The target was the DUF1508 domain-containing protein of Ruegeria atlantica, possibly a single domain of it.

Target sequence: MDIPSFVSSDLSQSVSVDGSGFEICIHRTSGQEYWTLEVINYKGKSFVWDDPFGTEKAALNAALVAFEKLGAAGFI

Starting antibody Fv, numbered sequentially along each chain: VH: DVQLQESGPGLVKPSQSLSLTCTVTGYSITLGSLWNWIRQFPGNELEWMGYIFLGGETAYNPSLKSRISITRDTSKNQFFLQLNPVTTEDTATYYCARLGPHRMIFNYWGQGTLVTVSA VL: DIKMTQSPSLMSASPGEKVTMTCSASSSISKFYWYQQKPRSSPKPWIYLASNLMSGVPARFSGSGSGTSYSLTISSMEAEDAATYYCQQNQRAPLTFGAGTKLEIK

The two are predicted to dock like this:
Amino acid sequence: MDIPSFVSSDLSQSVSVDGSGFEICIHRTSGQEYWTLEVINYKGKSFVWDDPFGTEKAALNAALVAFEKLGAAGFI
Amino acid sequence: DVQLQESGPGLVKPSQSLSLTCTVTGYSITLGSLWNWIRQFPGNELEWMGYIFLGGETAYNPSLKSRISITRDTSKNQFFLQLNPVTTEDTATYYCARLGPHRMIFNYWGQGTLVTVSA
Amino acid sequence: DIKMTQSPSLMSASPGEKVTMTCSASSSISKFYWYQQKPRSSPKPWIYLASNLMSGVPARFSGSGSGTSYSLTISSMEAEDAATYYCQQNQRAPLTFGAGTKLEIK
Repeated sequence: MDIPSFVSSDLSQSVSVDGSGFEICIHRTSGQEYWTLEVINYKGKSFVWDDPFGTEKAALNAALVAFEKLGAAGFI
Repeated sequence: DVQLQESGPGLVKPSQSLSLTCTVTGYSITLGSLWNWIRQFPGNELEWMGYIFLGGETAYNPSLKSRISITRDTSKNQFFLQLNPVTTEDTATYYCARLGPHRMIFNYWGQGTLVTVSA
Repeated sequence: DIKMTQSPSLMSASPGEKVTMTCSASSSISKFYWYQQKPRSSPKPWIYLASNLMSGVPARFSGSGSGTSYSLTISSMEAEDAATYYCQQNQRAPLTFGAGTKLEIK
């Protein structure tokens, strides 16, 4: 029996914020129409948005806005 | 920050039920991750026991299927293990662990809780 | 069930030595992983999809292999690398781990 599959958005990407590396991870499960957003810092800690997004672009924008507002310090 | 913490009794008598709770913070268990129970025997062998997934769907190791139940309470962001009945061979350290969509690896584990099954 | 067989079960290496340990799967897989575990700690994700290092894993580590045959290599052993290493597959339930290779420093 196969485990559930996930679809990674092409908008998932690595970014550098204040000299630190972060991964913006935008995923959905197969068969779902909404996207989840998770940011992973350089130590491997995950920061997850509780509400899903209707589009990949909305998810990416939420991550970018959070980085603008909080900087790297908001994700340590 | 995603964190998992096991809790429950450390001592259980043979033929009774083992019940454990995993409390998750920093991630909603209704989002797209697999929420797993994994145990490690005294000889260090690791055994995947099963998972619960976002819609409440479960999958179990066939070796445990008649004895295992994994459930959740989404309002408390917790998921549970029940193993019934237990024998001394069920003595192990029990971990809860997240299998995340990113990289599909067990990226978060609880600290583990030792459960001893003894008369 | 896909059986994961690790070899050796126990090995020692001096600082600076190259270390290689292996894991074989009883049928062909592509979703293959390594974990590191030290005493009194939970396993840590180490290498994902056979060859990709998790964040924070020293560059002296590498993973290789495909199908049924996989290996983990440390190019130059350091004391902090002493641990037990587990291979694991997500190809098919039940998800299975190898029995582990315990690596000691000499």

All structures and effects on binding described here came from computation rather than experiment.

## Candidate 1

Changing heavy Ser33 to Thr, in CDR-H1, was predicted to weaken the interaction. The serine had only grazed target Phe6, and the variant could not be placed reliably on the target. Threonine's extra methyl group may have disturbed the loop. The starting design remained the parent, the best so far and the basis for the next substitution.

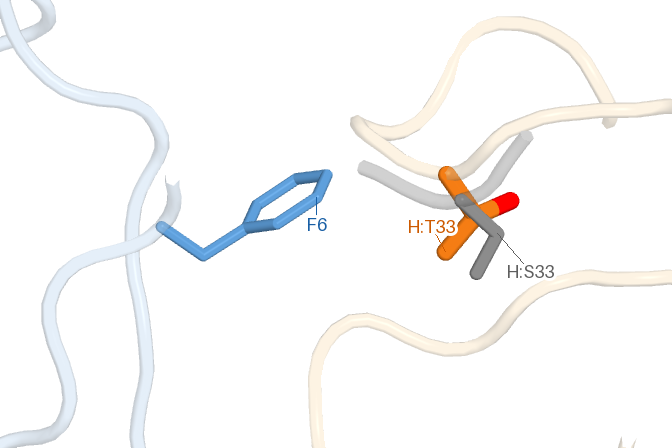
Heavy Ser33 to Thr near target Phe6, with the old side chain in gray, the new one in orange and the target in blue. In every panel, a dashed line is a polar contact in that particular model; a bond that most other predictions lack is treated as absent in the text.

## Candidate 2

With heavy Tyr51 changed to Trp in CDR-H2, the binder roughly matched the parent in predicted binding. The larger ring kept tyrosine's packing against target Ile3 and Pro4 and also reached Met1 and Asp2. Heavy Tyr108, however, lost hydrogen bonds to target Gly44 and Ser46, perhaps offsetting the gain. The parent was kept.

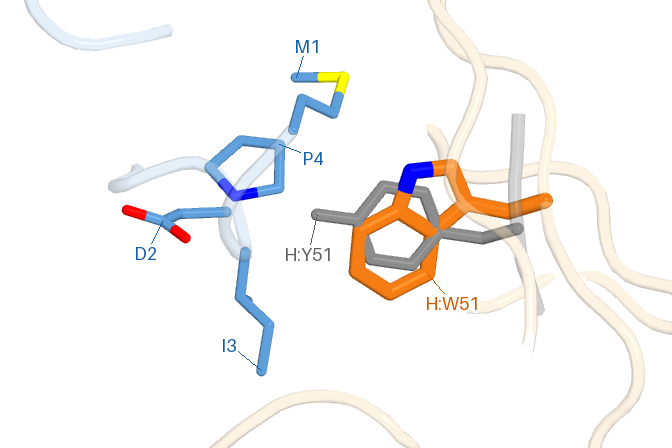
Heavy Tyr51 to Trp beside target Met1, Asp2, Ile3 and Pro4.

## Candidate 3

The variant combining heavy Tyr27 to Trp, Gly32 to Trp and Pro101 to Asn lost much of its predicted strength and was discarded. In the parent, heavy Tyr27 lay against target Val48, heavy Gly32 skimmed target Phe6 and Thr29, and heavy Pro101 in CDR-H3 rested on target Phe6 and His27. No dependable complex emerged. Added bulk in CDR-H1 or loss of the rigid proline could have been responsible.

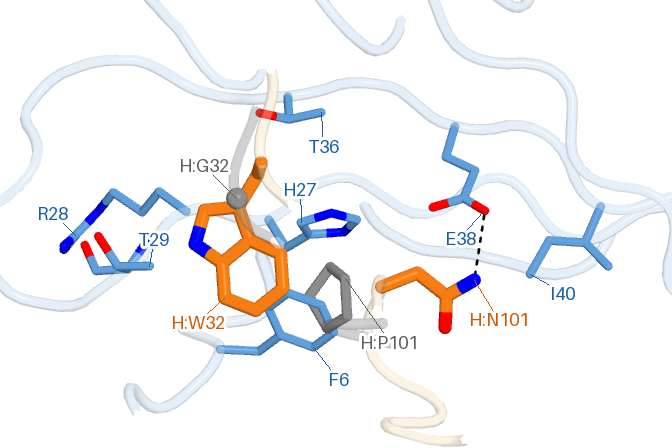
Heavy Pro101 to Asn and Gly32 to Trp near target Phe6, His27, Thr29 and Thr36.

## Candidate 4

Next to the parent, the heavy Tyr51 to Ile variant was predicted to bind far worse, and it was dropped. Its position on the target was uncertain. Since tryptophan had been tolerated, covering target Ile3 and Pro4 probably required a broad aromatic ring, for which a branched aliphatic group was a poor replacement.

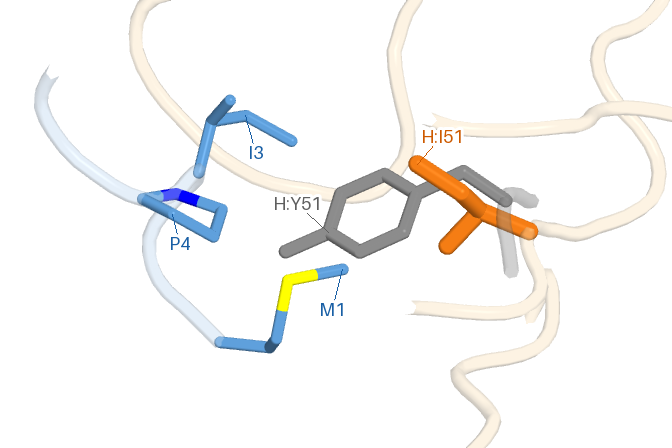
Heavy Tyr51 to Ile beside target Met1, Ile3 and Pro4.

## Candidate 5

Heavy Tyr27 to Gln gave a predicted improvement and became the new parent. Both side chains packed against target Val48, so the visible gains lay nearby: heavy Val2 formed a backbone hydrogen bond with target Ser46, and heavy Leu31 met target Asp50. The slimmer glutamine may have let the heavy chain's N-terminus settle against the target strand.

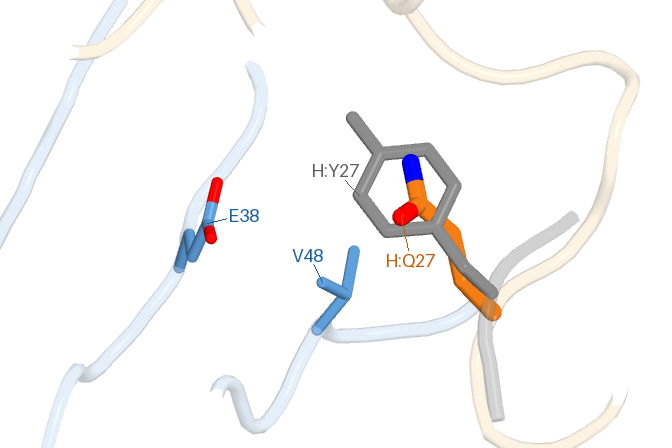
Heavy Tyr27 to Gln near target Glu38 and Val48.

## Candidate 6

The modelled interaction benefited from heavy Gly26 to Phe, heavy Ser28 to Lys and light Ala93 to Lys, and all three were carried forward. Heavy Phe26, like the glycine, hardly reached target Val48. Heavy Lys28 turned a glancing contact with target Asp50 into close packing and formed a salt bridge with Asp51. In CDR-L3, where the parent's alanine had no stable contact, light Lys93 lay along target Met1 and Ile3 and made a backbone hydrogen bond with Met1. Lysine's long stem and positive tip suited these sites, although the credit could not be divided.

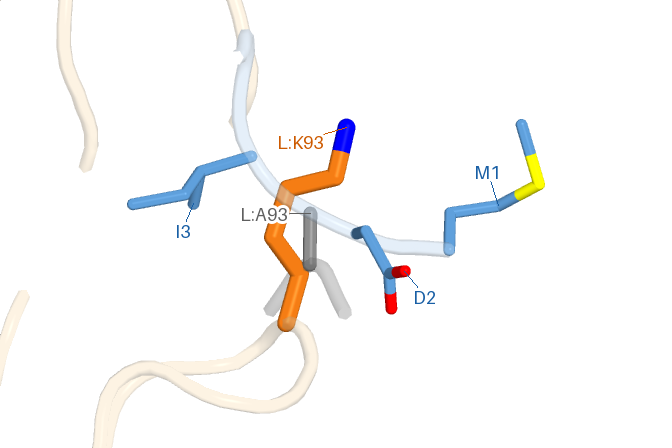
Light Ala93 to Lys beside target Met1, Asp2 and Ile3.

## Candidate 7

With heavy Phe26 changed to Tyr, the binder performed about as well as the parent in the prediction and did not replace it. Either ring only brushed target Val48, so the added hydroxyl apparently had little to engage.

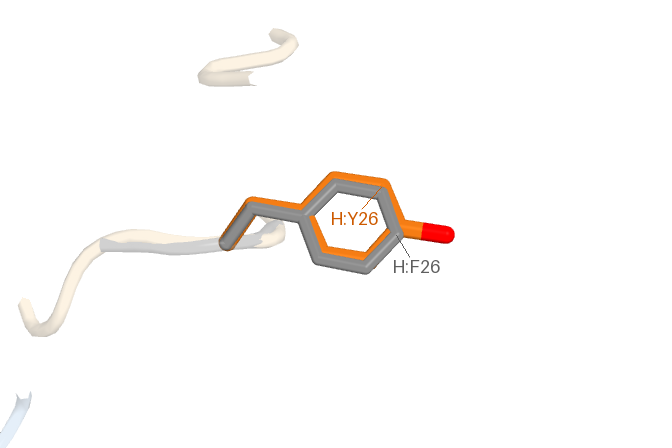
Heavy Phe26 to Tyr, with no target residue close enough to be drawn.

## Candidate 8

The variant carrying heavy Lys28 to Ser and light Arg92 to Ser lost computed strength and was set aside. Heavy Ser28 gave up both the packing on target Asp50 and the salt bridge with Asp51. Light position 92 was marginal to the target's N-terminus before and after. The lost lysine contacts were therefore the likelier cause, though both substitutions removed positive charge near acidic residues.

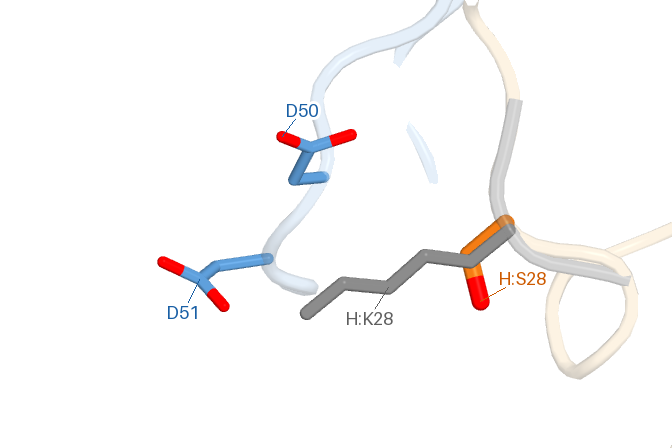
Heavy Lys28 to Ser near target Asp50 and Asp51.

## Candidate 9

The heavy Leu34 to Ser variant was expected to bind much worse than the parent, which stayed in place. Leucine in CDR-H1 had packed against target Pro4, whereas serine made no lasting contact. Heavy Tyr51 also lost target Ile3, suggesting that the leucine supported a shared hydrophobic surface that a small polar residue could not maintain.

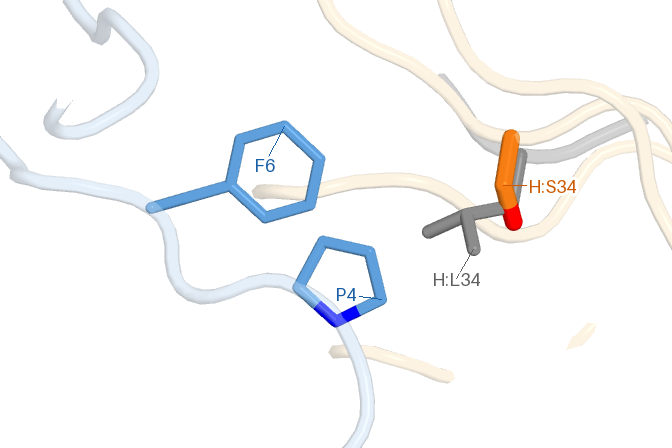
Heavy Leu34 to Ser near target Pro4 and Phe6.

## Candidate 10

Heavy Ser33 to Pro, heavy Tyr51 to Trp and light Leu95 to Met together gave a predicted regression and were not retained. The proline packed more closely on target Phe6, and the tryptophan added target Asp2 to its contacts. However, light Met95 in CDR-L3 and heavy Met104 in CDR-H3 both lost packing against target Ile3. Tryptophan alone had been neutral in an earlier parent, so suspicion fell mainly on the other substitutions.

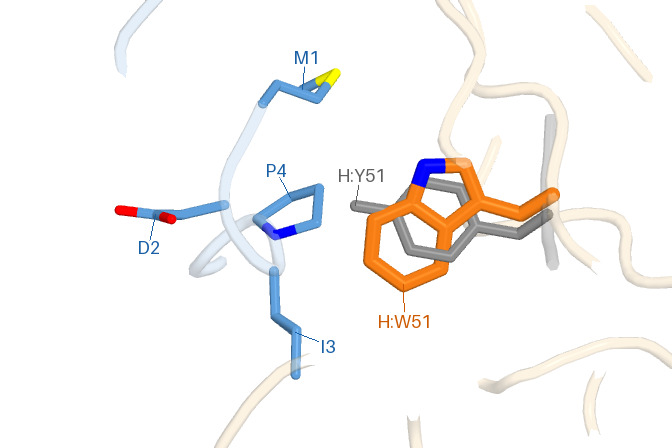
Heavy Tyr51 to Trp alongside target Met1, Asp2, Ile3 and Pro4.

## Candidate 11

The predicted interaction was essentially unaffected by heavy Gly32 to Leu with light Arg92 to Gln, and the parent was kept. Leucine spread across target Phe6, His27, Arg28, Thr29 and Thr36, where glycine had made only faint contact. Heavy Phe53 lost target Thr29, so the new packing may partly have displaced the old. Light position 92 stayed peripheral.

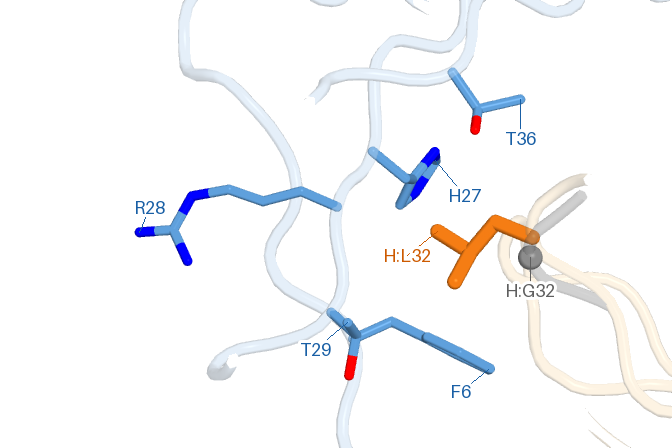
Heavy Gly32 to Leu among target Phe6, His27, Arg28, Thr29 and Thr36.

## Candidate 12

With light Asn90 to Ser, Gln91 to Glu and Lys93 to Leu in CDR-L3, the binder underperformed the parent in the model and was dropped. Light Ser90 retreated from target Ile3, and light Glu91 made little contact. Light Leu93 packed on target Asp2 and Ile3 but lost Met1 and its backbone hydrogen bond. Heavy Tyr51 and Met104 also lost target Ile3. Looser packing or a more negative loop near target Asp2 could have explained the decline.

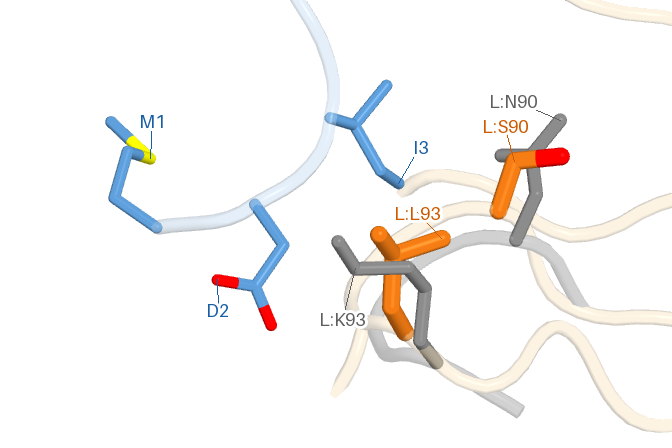
Light Lys93 to Leu and Asn90 to Ser beside target Met1, Asp2 and Ile3.

## Candidate 13

The heavy Phe53 to Leu variant lost predicted strength against the parent and was not adopted. This CDR-H2 ring had spanned target Pro4, Phe6 and Thr29, while leucine reached only Pro4. Hydrophobic character alone seemed insufficient without the ring's breadth.

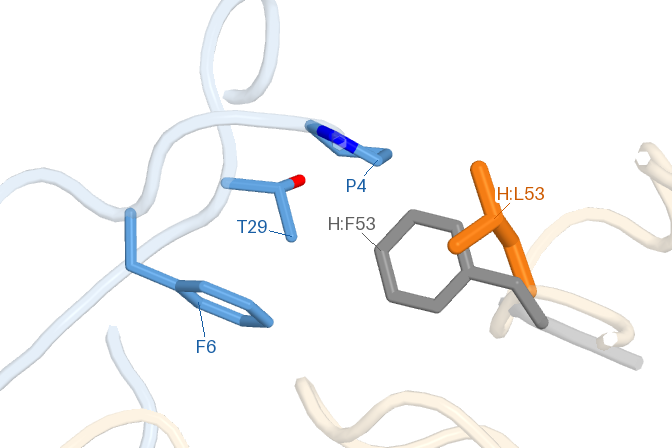
Heavy Phe53 to Leu near target Pro4, Phe6 and Thr29.

## Candidate 14

Returning heavy Gln27 to Tyr was predicted to make binding far worse, so glutamine stayed. Packing on target Val48 persisted, but heavy Val2 and Arg98 lost their hydrogen bonds to target Ser46. This mirrored candidate 5 and supported the inference that the position mattered through the fit of its neighbors.

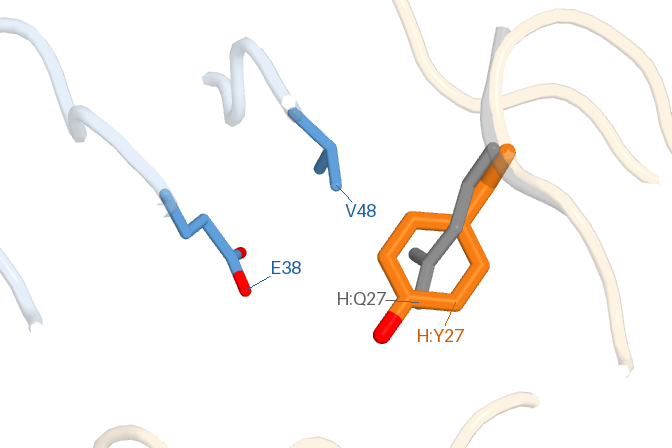
Heavy Gln27 to Tyr near target Glu38 and Val48.

## Candidate 15

Heavy Leu31 to Gln, heavy Tyr51 to Phe and light Asn90 to Glu produced a computed regression and were discarded. In CDR-H1, glutamine exchanged leucine's packing on target Asp50 for hydrogen bonds to target Thr36 and the Asp50 backbone. Meanwhile heavy Phe51, heavy Met104 and light Glu90 all lost close contact with target Ile3. The new polar contacts apparently did not repay that loss, though no substitution was isolated.

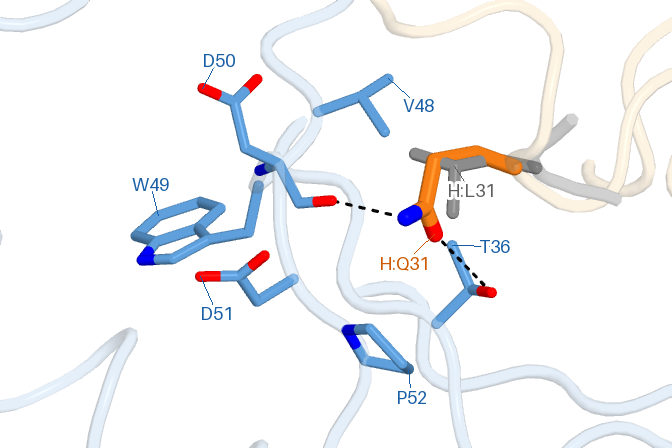
Heavy Leu31 to Gln near target Thr36, Val48 and Asp50.

## Candidate 16

The predicted interaction benefited from heavy Tyr108 to Lys with light Asn90 to Ser, and this pair formed the new parent. In CDR-H3, tyrosine had packed on target Ser46 and bonded to its backbone, whereas lysine hydrogen-bonded to the backbone of target Gly44. Light Ser90 again loosened from target Ile3, but heavy Leu34 gained contact there, and light Ser55 in CDR-L2 bonded to the backbone of target Tyr42. Lysine's flexibility may have permitted a better fit, although it was not tested alone.

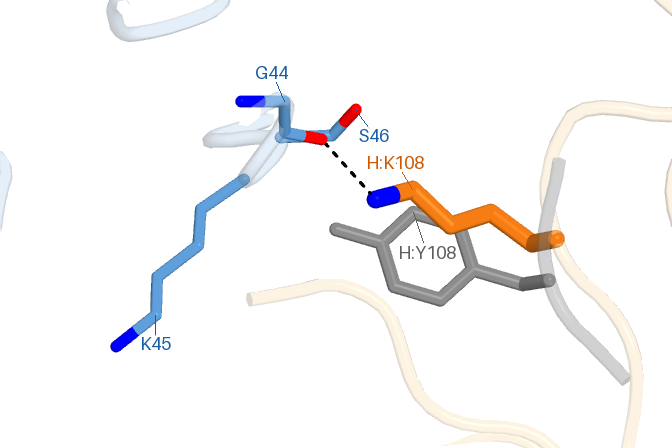
Heavy Tyr108 to Lys beside target Gly44, Lys45 and Ser46.

## Candidate 17

With heavy Leu34 to Phe and Met104 to Lys, the binder fell far below the parent in predicted binding and was rejected. The leucine had covered target Ile3 and Pro4, and the methionine Ile3 and Phe6. The variant had no reliable binding geometry. Either crowding by the ring or a charge within this hydrophobic patch could have been the cause.

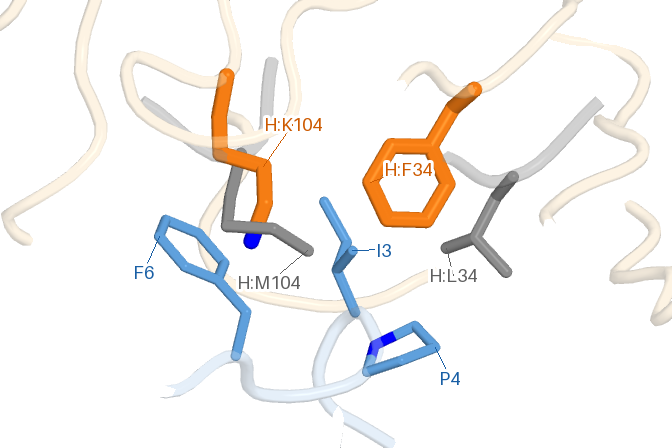
Heavy Met104 to Lys and Leu34 to Phe near target Ile3, Pro4 and Phe6.

## Candidate 18

The heavy Pro101 to Trp variant lost a great deal of predicted strength and was not kept. Proline had fitted against target Phe6 and His27, but with tryptophan the complex could not be modelled with confidence. Together with the asparagine in candidate 3, this suggested a need for proline's compact shape or its restraint on CDR-H3.

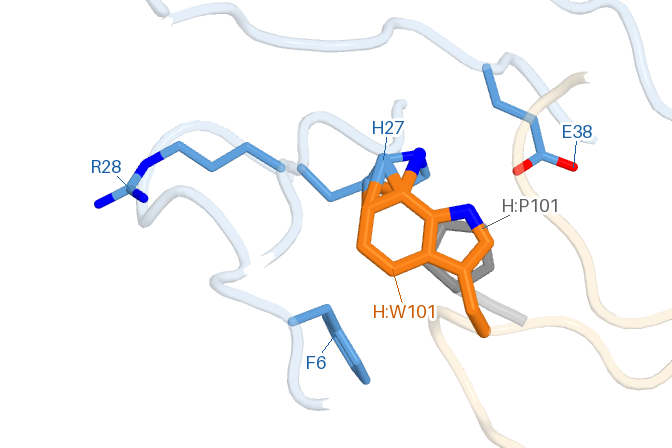
Heavy Pro101 to Trp near target Phe6, His27, Arg28 and Glu38.

## The final design

Candidate 16 was the best overall, with a confidently modelled interface and far better predicted binding than the start. It carried heavy Gly26 to Phe, Tyr27 to Gln, Ser28 to Lys and Tyr108 to Lys, with light Asn90 to Ser and Ala93 to Lys.

Final sequence: VH: DVQLQESGPGLVKPSQSLSLTCTVTFQKITLGSLWNWIRQFPGNELEWMGYIFLGGETAYNPSLKSRISITRDTSKNQFFLQLNPVTTEDTATYYCARLGPHRMIFNKWGQGTLVTVSA VL: DIKMTQSPSLMSASPGEKVTMTCSASSSISKFYWYQQKPRSSPKPWIYLASNLMSGVPARFSGSGSGTSYSLTISSMEAEDAATYYCQQSQRKPLTFGAGTKLEIK

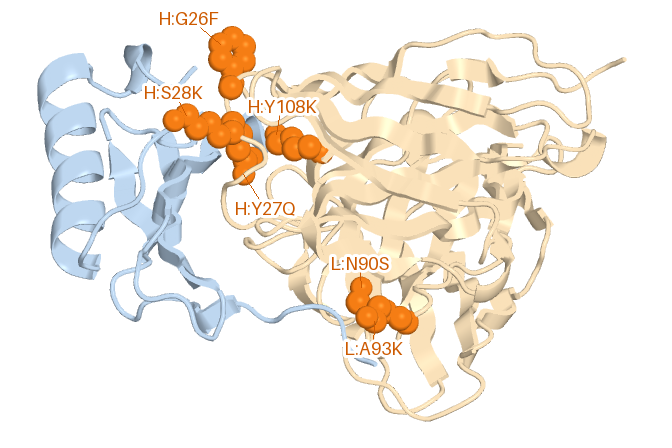
The final complex, with the target in pale blue, the binder in pale orange and side chains that differ from the start as orange spheres.

## What the predictions favored

The predictions favored close hydrophobic coverage of target Ile3, Pro4 and Phe6. This came from large aromatic rings at heavy 51 and 53, leucine at heavy 34, methionine at heavy 104 and proline at heavy 101.

Around that core, the best model paired positive side chains with target acids: heavy Lys28 with Asp51, heavy Arg98 with Glu38, heavy Arg103 with Glu23 and light Arg92 with Asp2. Heavy His102 also hydrogen-bonded to target Glu23, though heavy 98, 102 and 103 were never varied. Glutamine at heavy 27 was preferred to tyrosine, apparently allowing backbone pairing with target Ser46. Lysines at heavy 108 and light 93, each gained in a combination, accompanied bonds to the backbone of target Gly44 and Met1.

The predictions argued against aliphatic replacements for the CDR-H2 rings, serine at heavy 34, threonine at heavy 33, bulk at heavy 101 and combinations that stripped packing from target Ile3. Extra contact at heavy 32 or 51 brought no evident benefit when existing contacts were lost in exchange.